# Substitutions in an antibody Fv against an Hpt domain-containing protein

The target was an Hpt domain-containing protein from a Betaproteobacteria bacterium.

Target sequence: MLLDRELIAEIRRIEQATGRDDLFSGFVRSLERSLAGFGTAFSDYIARGDTSAAARAAHTLKGGCRQLGAQALGDLFADIERWAKAGDYAEAKRAFDGGAGLITQSLEELKRA

Starting Fv (heavy chain H:, light chain L:, each numbered sequentially): VH: EVQLVESGGGLIQPGGSLRLSCVVSGFTGVPADISWIRQAPGKGLEWVSVIDDDGGTYYADSVKGRFTISRDSSQNTLYLQMNSLRAEDTAVYYCAREEFASTAWGQGTLVTVSS VL: DIQMTQSPSPLSASVGDRVTITCQASQDISDNLNWYQQKPGKAPKLLIHDASYLAAGVPSRFSGSGSGTDFTFTISSLQPEDIATYYCQQDYSIPLTFGGGTKVEIK

Here is the predicted structure of the unmutated complex.
């Protein structure tokens, strides 16, 4: 399931209750920027041998995706985090590169949600 | 809305132990990181520990080996086990949970480590 | 560890003034920078996340900007209820670290 529609509906109820119409869209823009920068940031951490920072970068995207209802994308970054923690950076990078379509589709769906 | 309530603070001598609790209630169906942050009297905020949504635990260097973060199987109560307490551990201890577009914080519980 | 340096501290301003607080990270942290408000005796409250996005229920007079190492927090028109200490905090890497705080007072 690409998106958790029930979770997104809950987030929209929170927006309505607070009188805001830009909370969800603001998070989506932040997630989009973080996704766009992930490949470069991850490669830099690997080059420095900073396993903790590499795993943390994936962890942050996993959390952001899941809290916005992007469950499939969250699962992708959960896999990337696990590979980074294990030091298997080749598998982590392969997973990220192979997820380009998922990233694009998930962002398109989030923007319409 | 998510609510957090810390408890377990008190006065303890150096070298002693305390266990803090953080009870989480409200909208908690989404996995989230939950942190302990402390603030010494009159000082700034210092991150202490986090337990992430898959159970990974991380610690500030100042508490590593002495403090242990955990949660019960229901995931609605978090603990901070504090061993080998020192005077510099004196602080108000807050728990905080990442929420959509916000962070939920408890009211804090005071730990005083003094002879 | 990533060091976070805030300035000014402290800060005095009049009601209605534009207040600007800066935060500098010791390394590139992208936009992974949060701003907190803390009033005496209370828990901190998140105002800005990811450098520039307002948290739920936060008035629009608060704003943030920046990326990389240099970040700015602004109150466009200071109100009496804005008396507080403001902290920046990076969540780019563990250990998570806070700036030293900026106490804002009304003169």
């Amino acid at each position: 399931m690409l998106l958790d529609r029930e979770l997104i509906a809950e987030i929209r109820r929170i927006e309505q209750a607070t009188g805001r119409d830009d909370l969800f869209s603001g998070f989506v823009r932040s997630l989009e920027r973080s996704l766009a920068g992930f490949g470069t940031a991850f490669s830099d951490y690997i080059a420095r041998g900073d396993t903790s920072a590499a795993a943390r970068a994936a962890h942050t995207l996993k959390g952001g995706c899941r809290q916005l209802g992007a469950q499939a994308l969250g699962d992708l970054f959960a896999d990337i985090e696990r590979w980074a923690k294990a030091g298997d950076y080749a598998e982590a990078k392969r997973a990220f590169d192979g997820g380009a379509g998922l990233i694009t589709q998930s962002l398109e769906e989030l923007k319409r949600a | 809305e998510v609510q957090l309530v810390e408890s377990g603070g008190g006065l303890i001598q150096p070298g002693g132990s305390l266990r803090l609790s953080c009870v989480v209630s409200g909208f908690t169906g989404v996995p989230a990181d939950i942190s302990w942050i402390r603030q010494a009297p009159g000082k700034g905020l210092e991150w202490v520990s986090v337990i992430d949504d898959d159970g990974g635990t991380y610690y500030a260097d100042s508490v590593k080996g002495r403090f242990t973060i955990s949660r019960d199987s229901s995931q609605n109560t978090l603990y901070l086990q504090m061993n080998s307490l020192r005077a510099e551990d004196t602080a108000v201890y807050y728990c905080a949970r990442e929420e959509f577009a916000s962070t939920a914080w408890g009211q804090g519980t005071l730990v005083t480590v003094s002879s | 560890d990533i060091q976070m340096t805030q300035s000014p501290s402290p800060l005095s301003a009049s009601v209605g003034d534009r207040v600007t607080i800066t935060c500098q990270a010791s390394q590139d942290i992208s936009d992974n920078l949060n701003w907190y408000q803390q009033k005496p005796g209370k828990a901190p409250k998140l105002l800005i996340h990811d450098a520039s996005y307002l948290a739920a229920g936060v008035p629009s007079r608060f704003s943030g900007s920046g990326s990389g190492t240099d970040f700015t927090f602004t109150i466009s028109s200071l109100q009496p209820e804005d008396i507080a200490t403001y902290y920046c905090q990076q969540d780019y890497s563990i250990p998570l670290t806070f700036g030293g705080g900026t106490k804002v007072e009304i003169k």

Binding was never measured; every structure and outcome described here was a computed prediction.

## L:S93K

L:S93, in CDR-L3, only grazed target R56. In mutant L:S93K, predicted binding was greatly enhanced over the starting design, and it became the incumbent.

The lysine lay against target D50 and S52 and formed a salt bridge with D50, a carboxylate that the short, neutral serine had left unused. Elsewhere, L:D28 gained packing and a backbone hydrogen bond with target R48, and L:D91 paired with target R56. The new charge pair probably helped seat the neighboring light-chain loops.

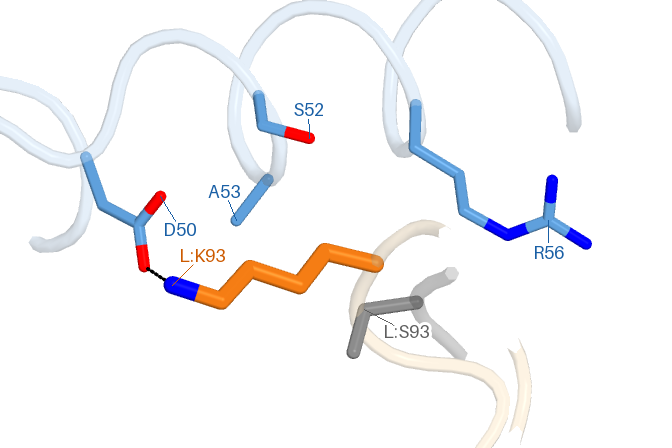
L:S93K beside target D50, S52, A53 and R56, with the old side chain gray, the new one orange and target residues blue. Throughout, dashed lines are the polar contacts of just the one model drawn; the text goes by what most predictions agree on, which may be fewer bonds.

## H:Y58F

H:Y58, in CDR-H2, hydrogen-bonded to target K85. H:Y58F was predicted to be strongly unfavorable for binding, and the incumbent stayed.

Phenylalanine made no lasting target contact, and H:F27 lost its packing against target I11. Since the substitution removed only the hydroxyl, that group was probably what made the ring useful beside a lysine.

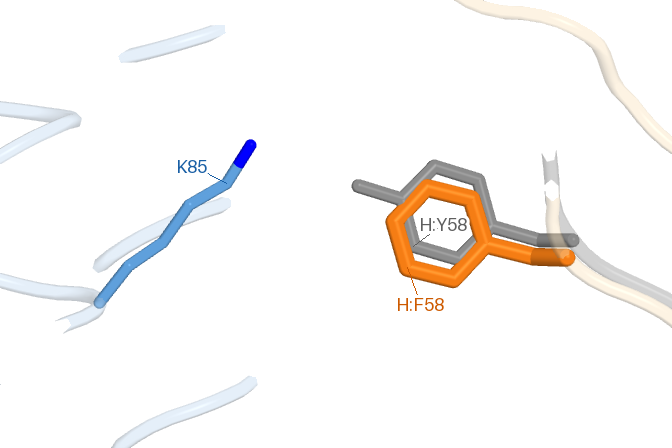
H:Y58F with target K85.

## H:E99D + L:N32V + L:K93S + L:I94Y

H:E99 in CDR-H3 brushed target Q67, and L:N32 in CDR-L1 hydrogen-bonded to target Y45. In CDR-L3, L:K93 held its salt bridge to target D50, while L:I94 skimmed target S52 and R56. The bottom line on this mutant was much poorer predicted binding, and it was dropped.

H:D99 packed against target Q67, and L:Y94 packed and hydrogen-bonded with target R56. However, L:V32 lost the hydrogen bond, L:S93 lost the salt bridge, and H:V30 and H:D52 came away from target L7 and H59, respectively. Undoing L:S93K plausibly contributed, although its share could not be separated from the others.

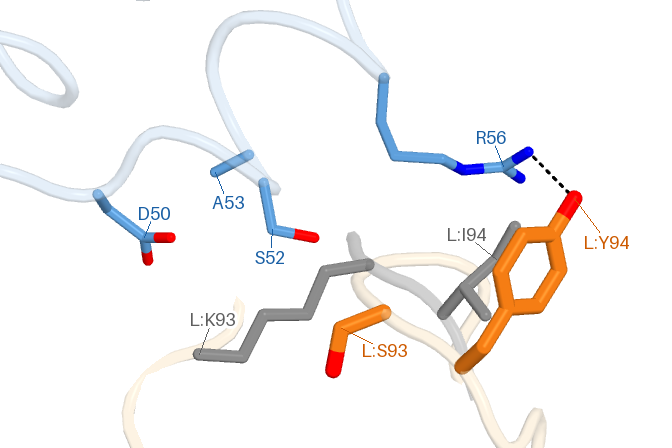
L:K93S + L:I94Y with target D50, S52, A53 and R56.

## H:A101N

H:A101, in CDR-H3, had no consistent target contact in the incumbent. Introduced into this binder, H:A101N was an improvement for predicted binding and was carried forward with L:S93K.

Asparagine hydrogen-bonded to S30 on a target helix. Its amide likely supplied a polar partner that the alanine methyl could not.

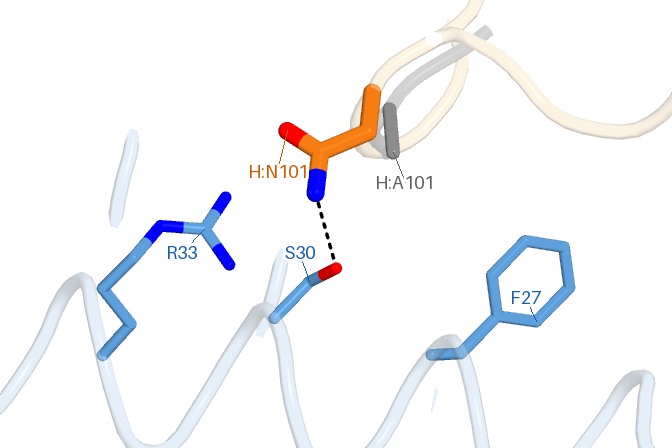
H:A101N with target F27, S30 and R33.

## H:E99D + H:F100I + L:S30Y + L:D91Q

In CDR-H3, H:E99 lightly touched target Q67, and H:F100 nestled among target F27, S30, L31, G64 and L68. L:S30 in CDR-L1 rested on target Y45, and L:D91 in CDR-L3 formed a salt bridge with target R56. This variant was predicted to bind far less tightly than the incumbent.

H:I100 no longer reached target G64 or L68, L:Q91 traded the salt bridge for a hydrogen bond, and L:D28 lost packing and its backbone bond to target R48. New hydrogen bonds from H:D99 to target Q67 and L:Y30 to target R48 did not compensate, nor did a salt bridge from H:D54 to target R66. Poorer filling of the largely nonpolar patch around H:F100 was one possible cause, untested on its own.

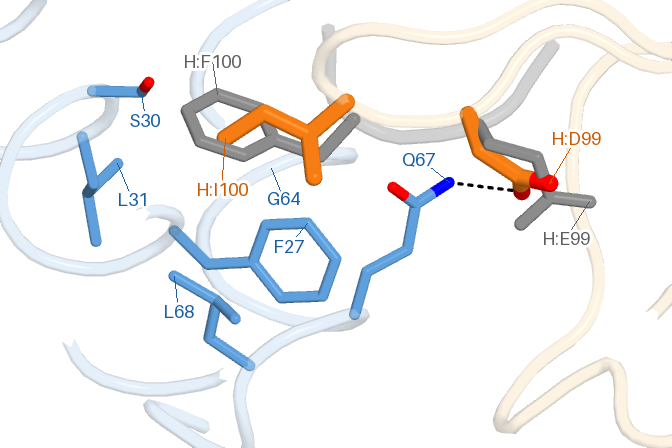
H:F100I + H:E99D with target F27, S30, L31, G64, Q67 and L68.

## H:G56D

H:G56, in CDR-H2, made no persistent contact with the target. In mutant H:G56D, predicted binding was roughly preserved, and the incumbent kept its glycine.

Aspartate formed a salt bridge with target K85. The attraction may have been offset by the cost of desolvating the charges or of losing glycine's backbone freedom.

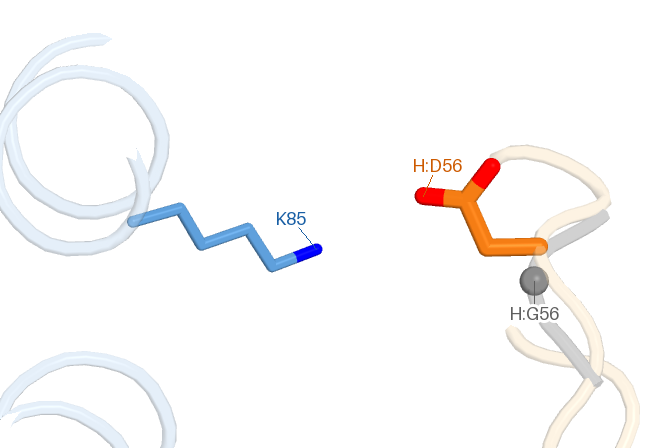
H:G56D with target K85.

## H:V30E + H:P31Q + H:A32E + H:D53L

In CDR-H1, H:V30 lay against target R66 and Q67, while H:P31 and H:A32 grazed Q67. H:D53 in CDR-H2 formed a salt bridge with target K62. The combination was computed to be highly unfavorable for binding and was discarded.

The mutant could not be placed reliably on the target, so its contacts were unknown. Removing a charge pair while adding acids to CDR-H1 and replacing its proline could have disrupted the fit in several ways.

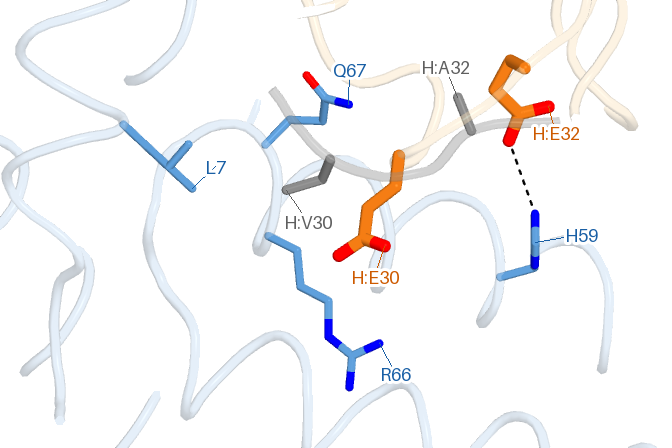
H:V30E + H:A32E with target L7, H59, R66 and Q67.

## L:I94Y

L:I94, at the fringe of target S52 and R56, was now changed alone. In this binder, L:I94Y was a major setback for predicted binding.

Tyrosine again packed and hydrogen-bonded with target R56, but that arginine lost its contact with L:L96 and its salt bridge to L:D91. L:S30 also left target Y45. The bulky ring appeared to win its own contacts by disturbing an existing arrangement.

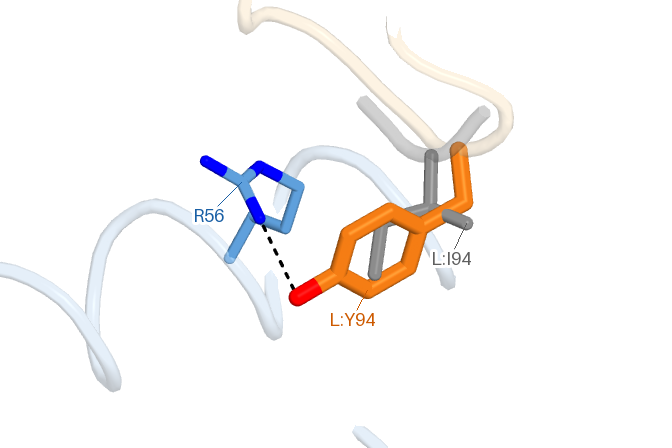
L:I94Y with target R56.

## L:D50N

L:D50, in CDR-L2, had no stable partner on the target. The L:D50N variant was predicted to bind much less tightly than the incumbent.

Asparagine found no partner either, and L:S30 lost its packing on target Y45. The contacts did not explain so large an effect, though a longer-range role for the negative charge was possible.

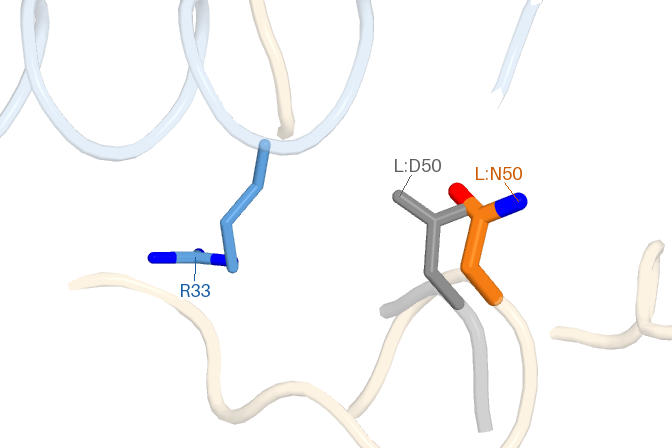
L:D50N with target R33.

## H:F27Y

H:F27, in CDR-H1, lay along a target helix, against L7, E10, I11 and I14. In mutant H:F27Y, predicted binding was sharply diminished.

Tyrosine left that helix and merely brushed target Q67, while L:S30 lost contact with target Y45. This mostly aliphatic surface probably could not accommodate the added hydroxyl, which needs both room and a hydrogen-bond partner when buried.

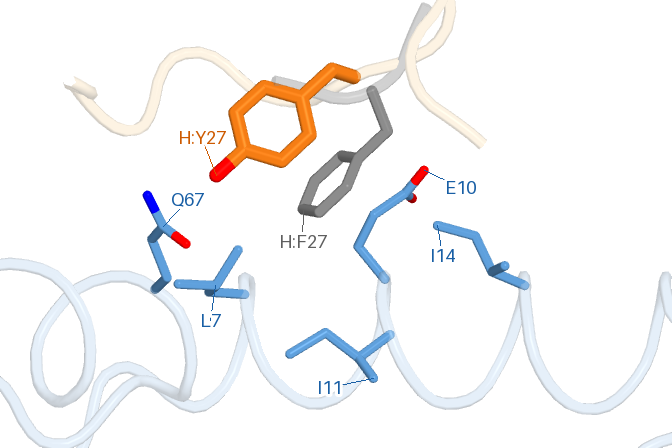
H:F27Y with target L7, E10, I11, I14 and Q67.

## L:D28T

L:D28, in CDR-L1, held target R48 through a salt bridge, packing and a backbone hydrogen bond. L:D28T was very unfavorable for modelled binding.

Threonine scarcely reached the arginine. The L:N32 hydrogen bond to target Y45 and the L:L96 contact with target R56 also disappeared, suggesting that the charge pair helped position the light chain more widely.

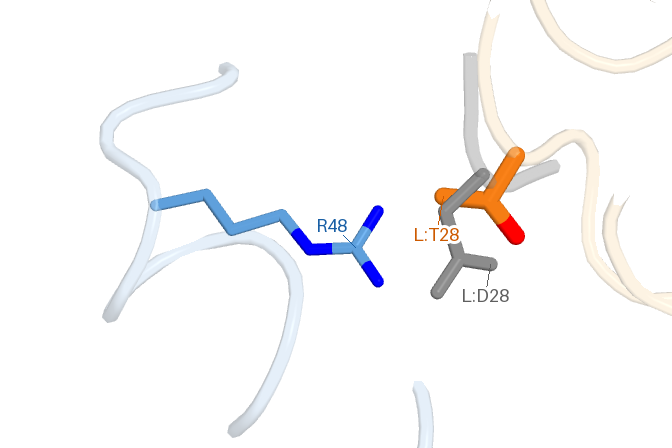
L:D28T with target R48.

## L:Y92W

L:Y92, in CDR-L3, packed against target Y45, D50 and A53 and hydrogen-bonded to target R48 and D50. The bottom line on L:Y92W was far poorer predicted binding.

No dependable binding geometry emerged. Tryptophan is larger and lacks the phenolic hydroxyl, so it probably matched neither the shape nor the polar partners of this site.

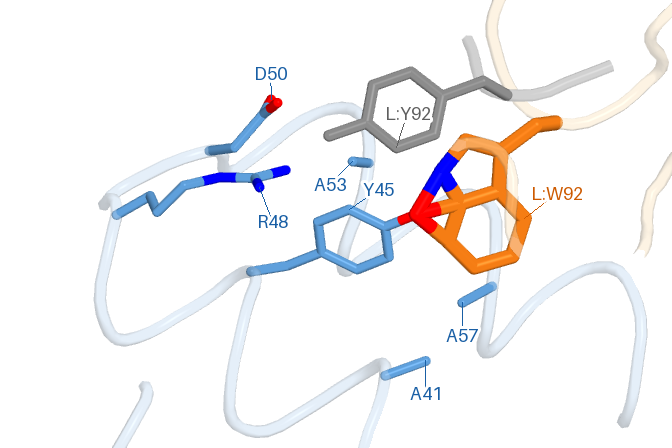
L:Y92W with target A41, Y45, R48, D50, A53 and A57.

## L:L96V

L:L96, in CDR-L3, rested against target R56. Introduced into the incumbent, L:L96V was a large setback for computed binding.

Valine did not maintain that contact. L:D28 also lost packing and its backbone bond with target R48, and L:S30 separated from target Y45. Leucine's extra reach likely supported the arginine and helped keep the light chain seated.

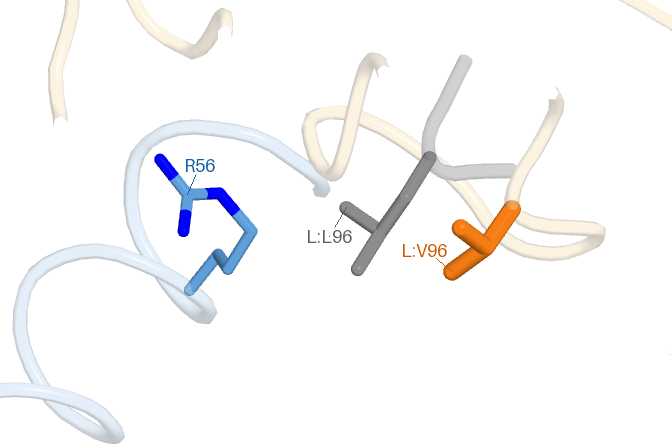
L:L96V with target R56.

## H:D33L + H:N101S + L:Y53Q + L:Y92V

H:D33 in CDR-H1 packed and hydrogen-bonded with target H59, and H:N101 bonded to target S30. L:Y53 in CDR-L2 lay on target R33, while L:Y92 engaged target Y45, R48, D50 and A53. This variant was predicted to bind far more weakly than the incumbent.

Its placement was too uncertain to assign contacts. Losing aromatic packing and polar partners across both chains was a plausible cause, but no single substitution could be blamed.

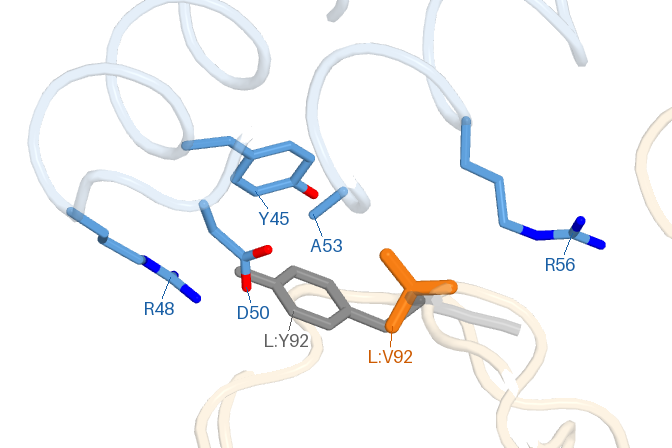
L:Y92V with target Y45, R48, D50, A53 and R56, shown with the mutant laid onto the earlier design's pose.

## H:D52G + H:Y58H + L:D50T + L:A56T

In CDR-H2, H:D52 packed against target H59, and H:Y58 by now only grazed target K85. In CDR-L2, L:D50 had no regular contact and L:A56 skimmed target R20. In this mutant, predicted binding was greatly diminished.

The modelled complex was unreliable, leaving no contacts to explain the loss. H:Y58 and L:D50 had each been sensitive to a different single substitution, so either might have contributed.

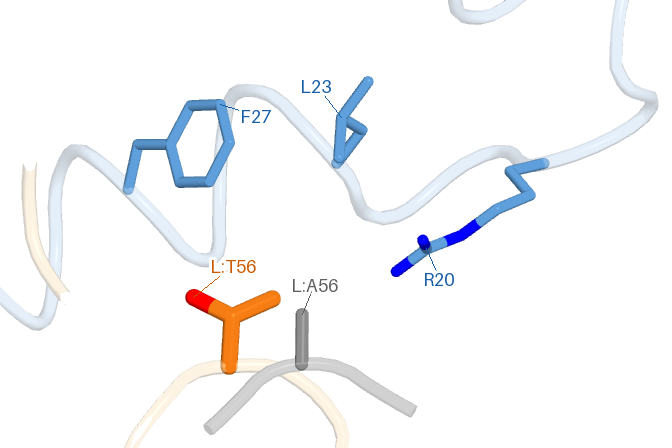
L:A56T with target R20, L23 and F27.

## H:G29P + H:D52E + L:N32V + L:D91L

H:G29 in CDR-H1 brushed target L7, and H:D52 rested on target H59. L:N32 hydrogen-bonded to target Y45, and L:D91 held target R56 by a salt bridge and a backbone hydrogen bond. The combination was favorable for predicted binding and became the incumbent.

H:P29 packed against target L7 and may have stiffened its loop. The longer H:E52 kept target H59 and formed a salt bridge with target K85, despite lying near the like-charged target E81. L:V32 only grazed target Y45, but L:S30 gained a hydrogen bond to it. L:L91 kept just the backbone bond to target R56.

H:E98 lost a backbone bond to target Q67, and H:F100 and L:K93 lost packing on target L68 and S52, respectively. The gains apparently outweighed these losses, though the credit belonged to the set as a whole.

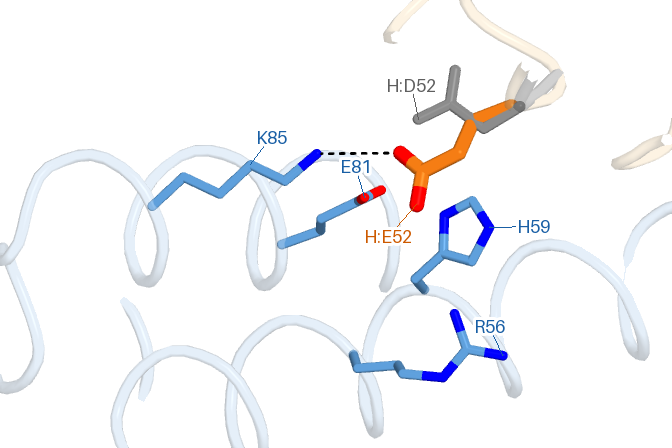
H:D52E with target R56, H59, E81 and K85.

## H:G29P + H:D52E + H:A101N + L:N32V + L:D91L + L:S93K

The best design overall carried these six substitutions. It was predicted to bind far better than the starting Fv, with a confidently modelled interface.

Final sequence: VH: EVQLVESGGGLIQPGGSLRLSCVVSGFTPVPADISWIRQAPGKGLEWVSVIEDDGGTYYADSVKGRFTISRDSSQNTLYLQMNSLRAEDTAVYYCAREEFNSTAWGQGTLVTVSS VL: DIQMTQSPSPLSASVGDRVTITCQASQDISDVLNWYQQKPGKAPKLLIHDASYLAAGVPSRFSGSGSGTDFTFTISSLQPEDIATYYCQQLYKIPLTFGGGTKVEIK

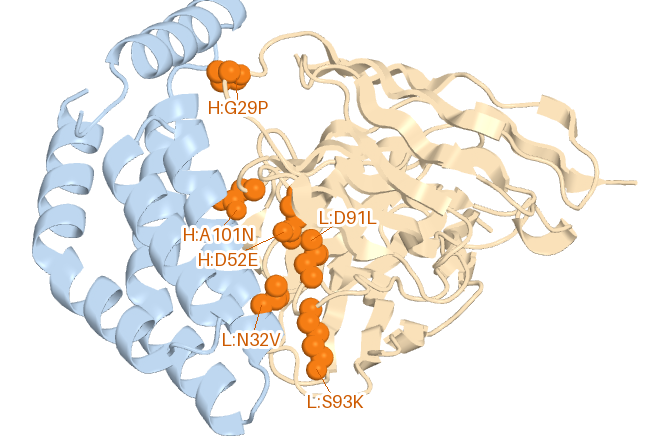
The whole final complex, with the target pale blue, the binder pale orange and side chains that differ from the start as orange spheres.

## What the predictions favored for this target

On the heavy chain, the predictions favored phenylalanine at H:27 against the target's L7, I11 and I14, and asparagine at H:101 for target S30. The best design also used H:F100 against target L31 and G64, and acids at H:33, H:52 and H:53 for target H59, K85 and K62, respectively, although these positions were changed only in combinations.

On the light chain, they favored complementary charges, with lysine at L:93 for target D50 and aspartate at L:28 for target R48. Tyrosine suited L:92, among target Y45, R48 and D50, and leucine suited L:96, against target R56. The polar side chains at L:32 and L:91 were replaceable, at least within the accepted combination.

The predictions argued against assuming that a conservative substitution was safe: adding a hydroxyl at H:27, removing one at H:58, enlarging L:92, shortening L:96 and neutralizing L:50 were all very costly. New contacts alone were also a poor guide, since a salt bridge at H:56 brought no clear gain and tyrosine at L:94 gained contacts while predicted binding fell sharply.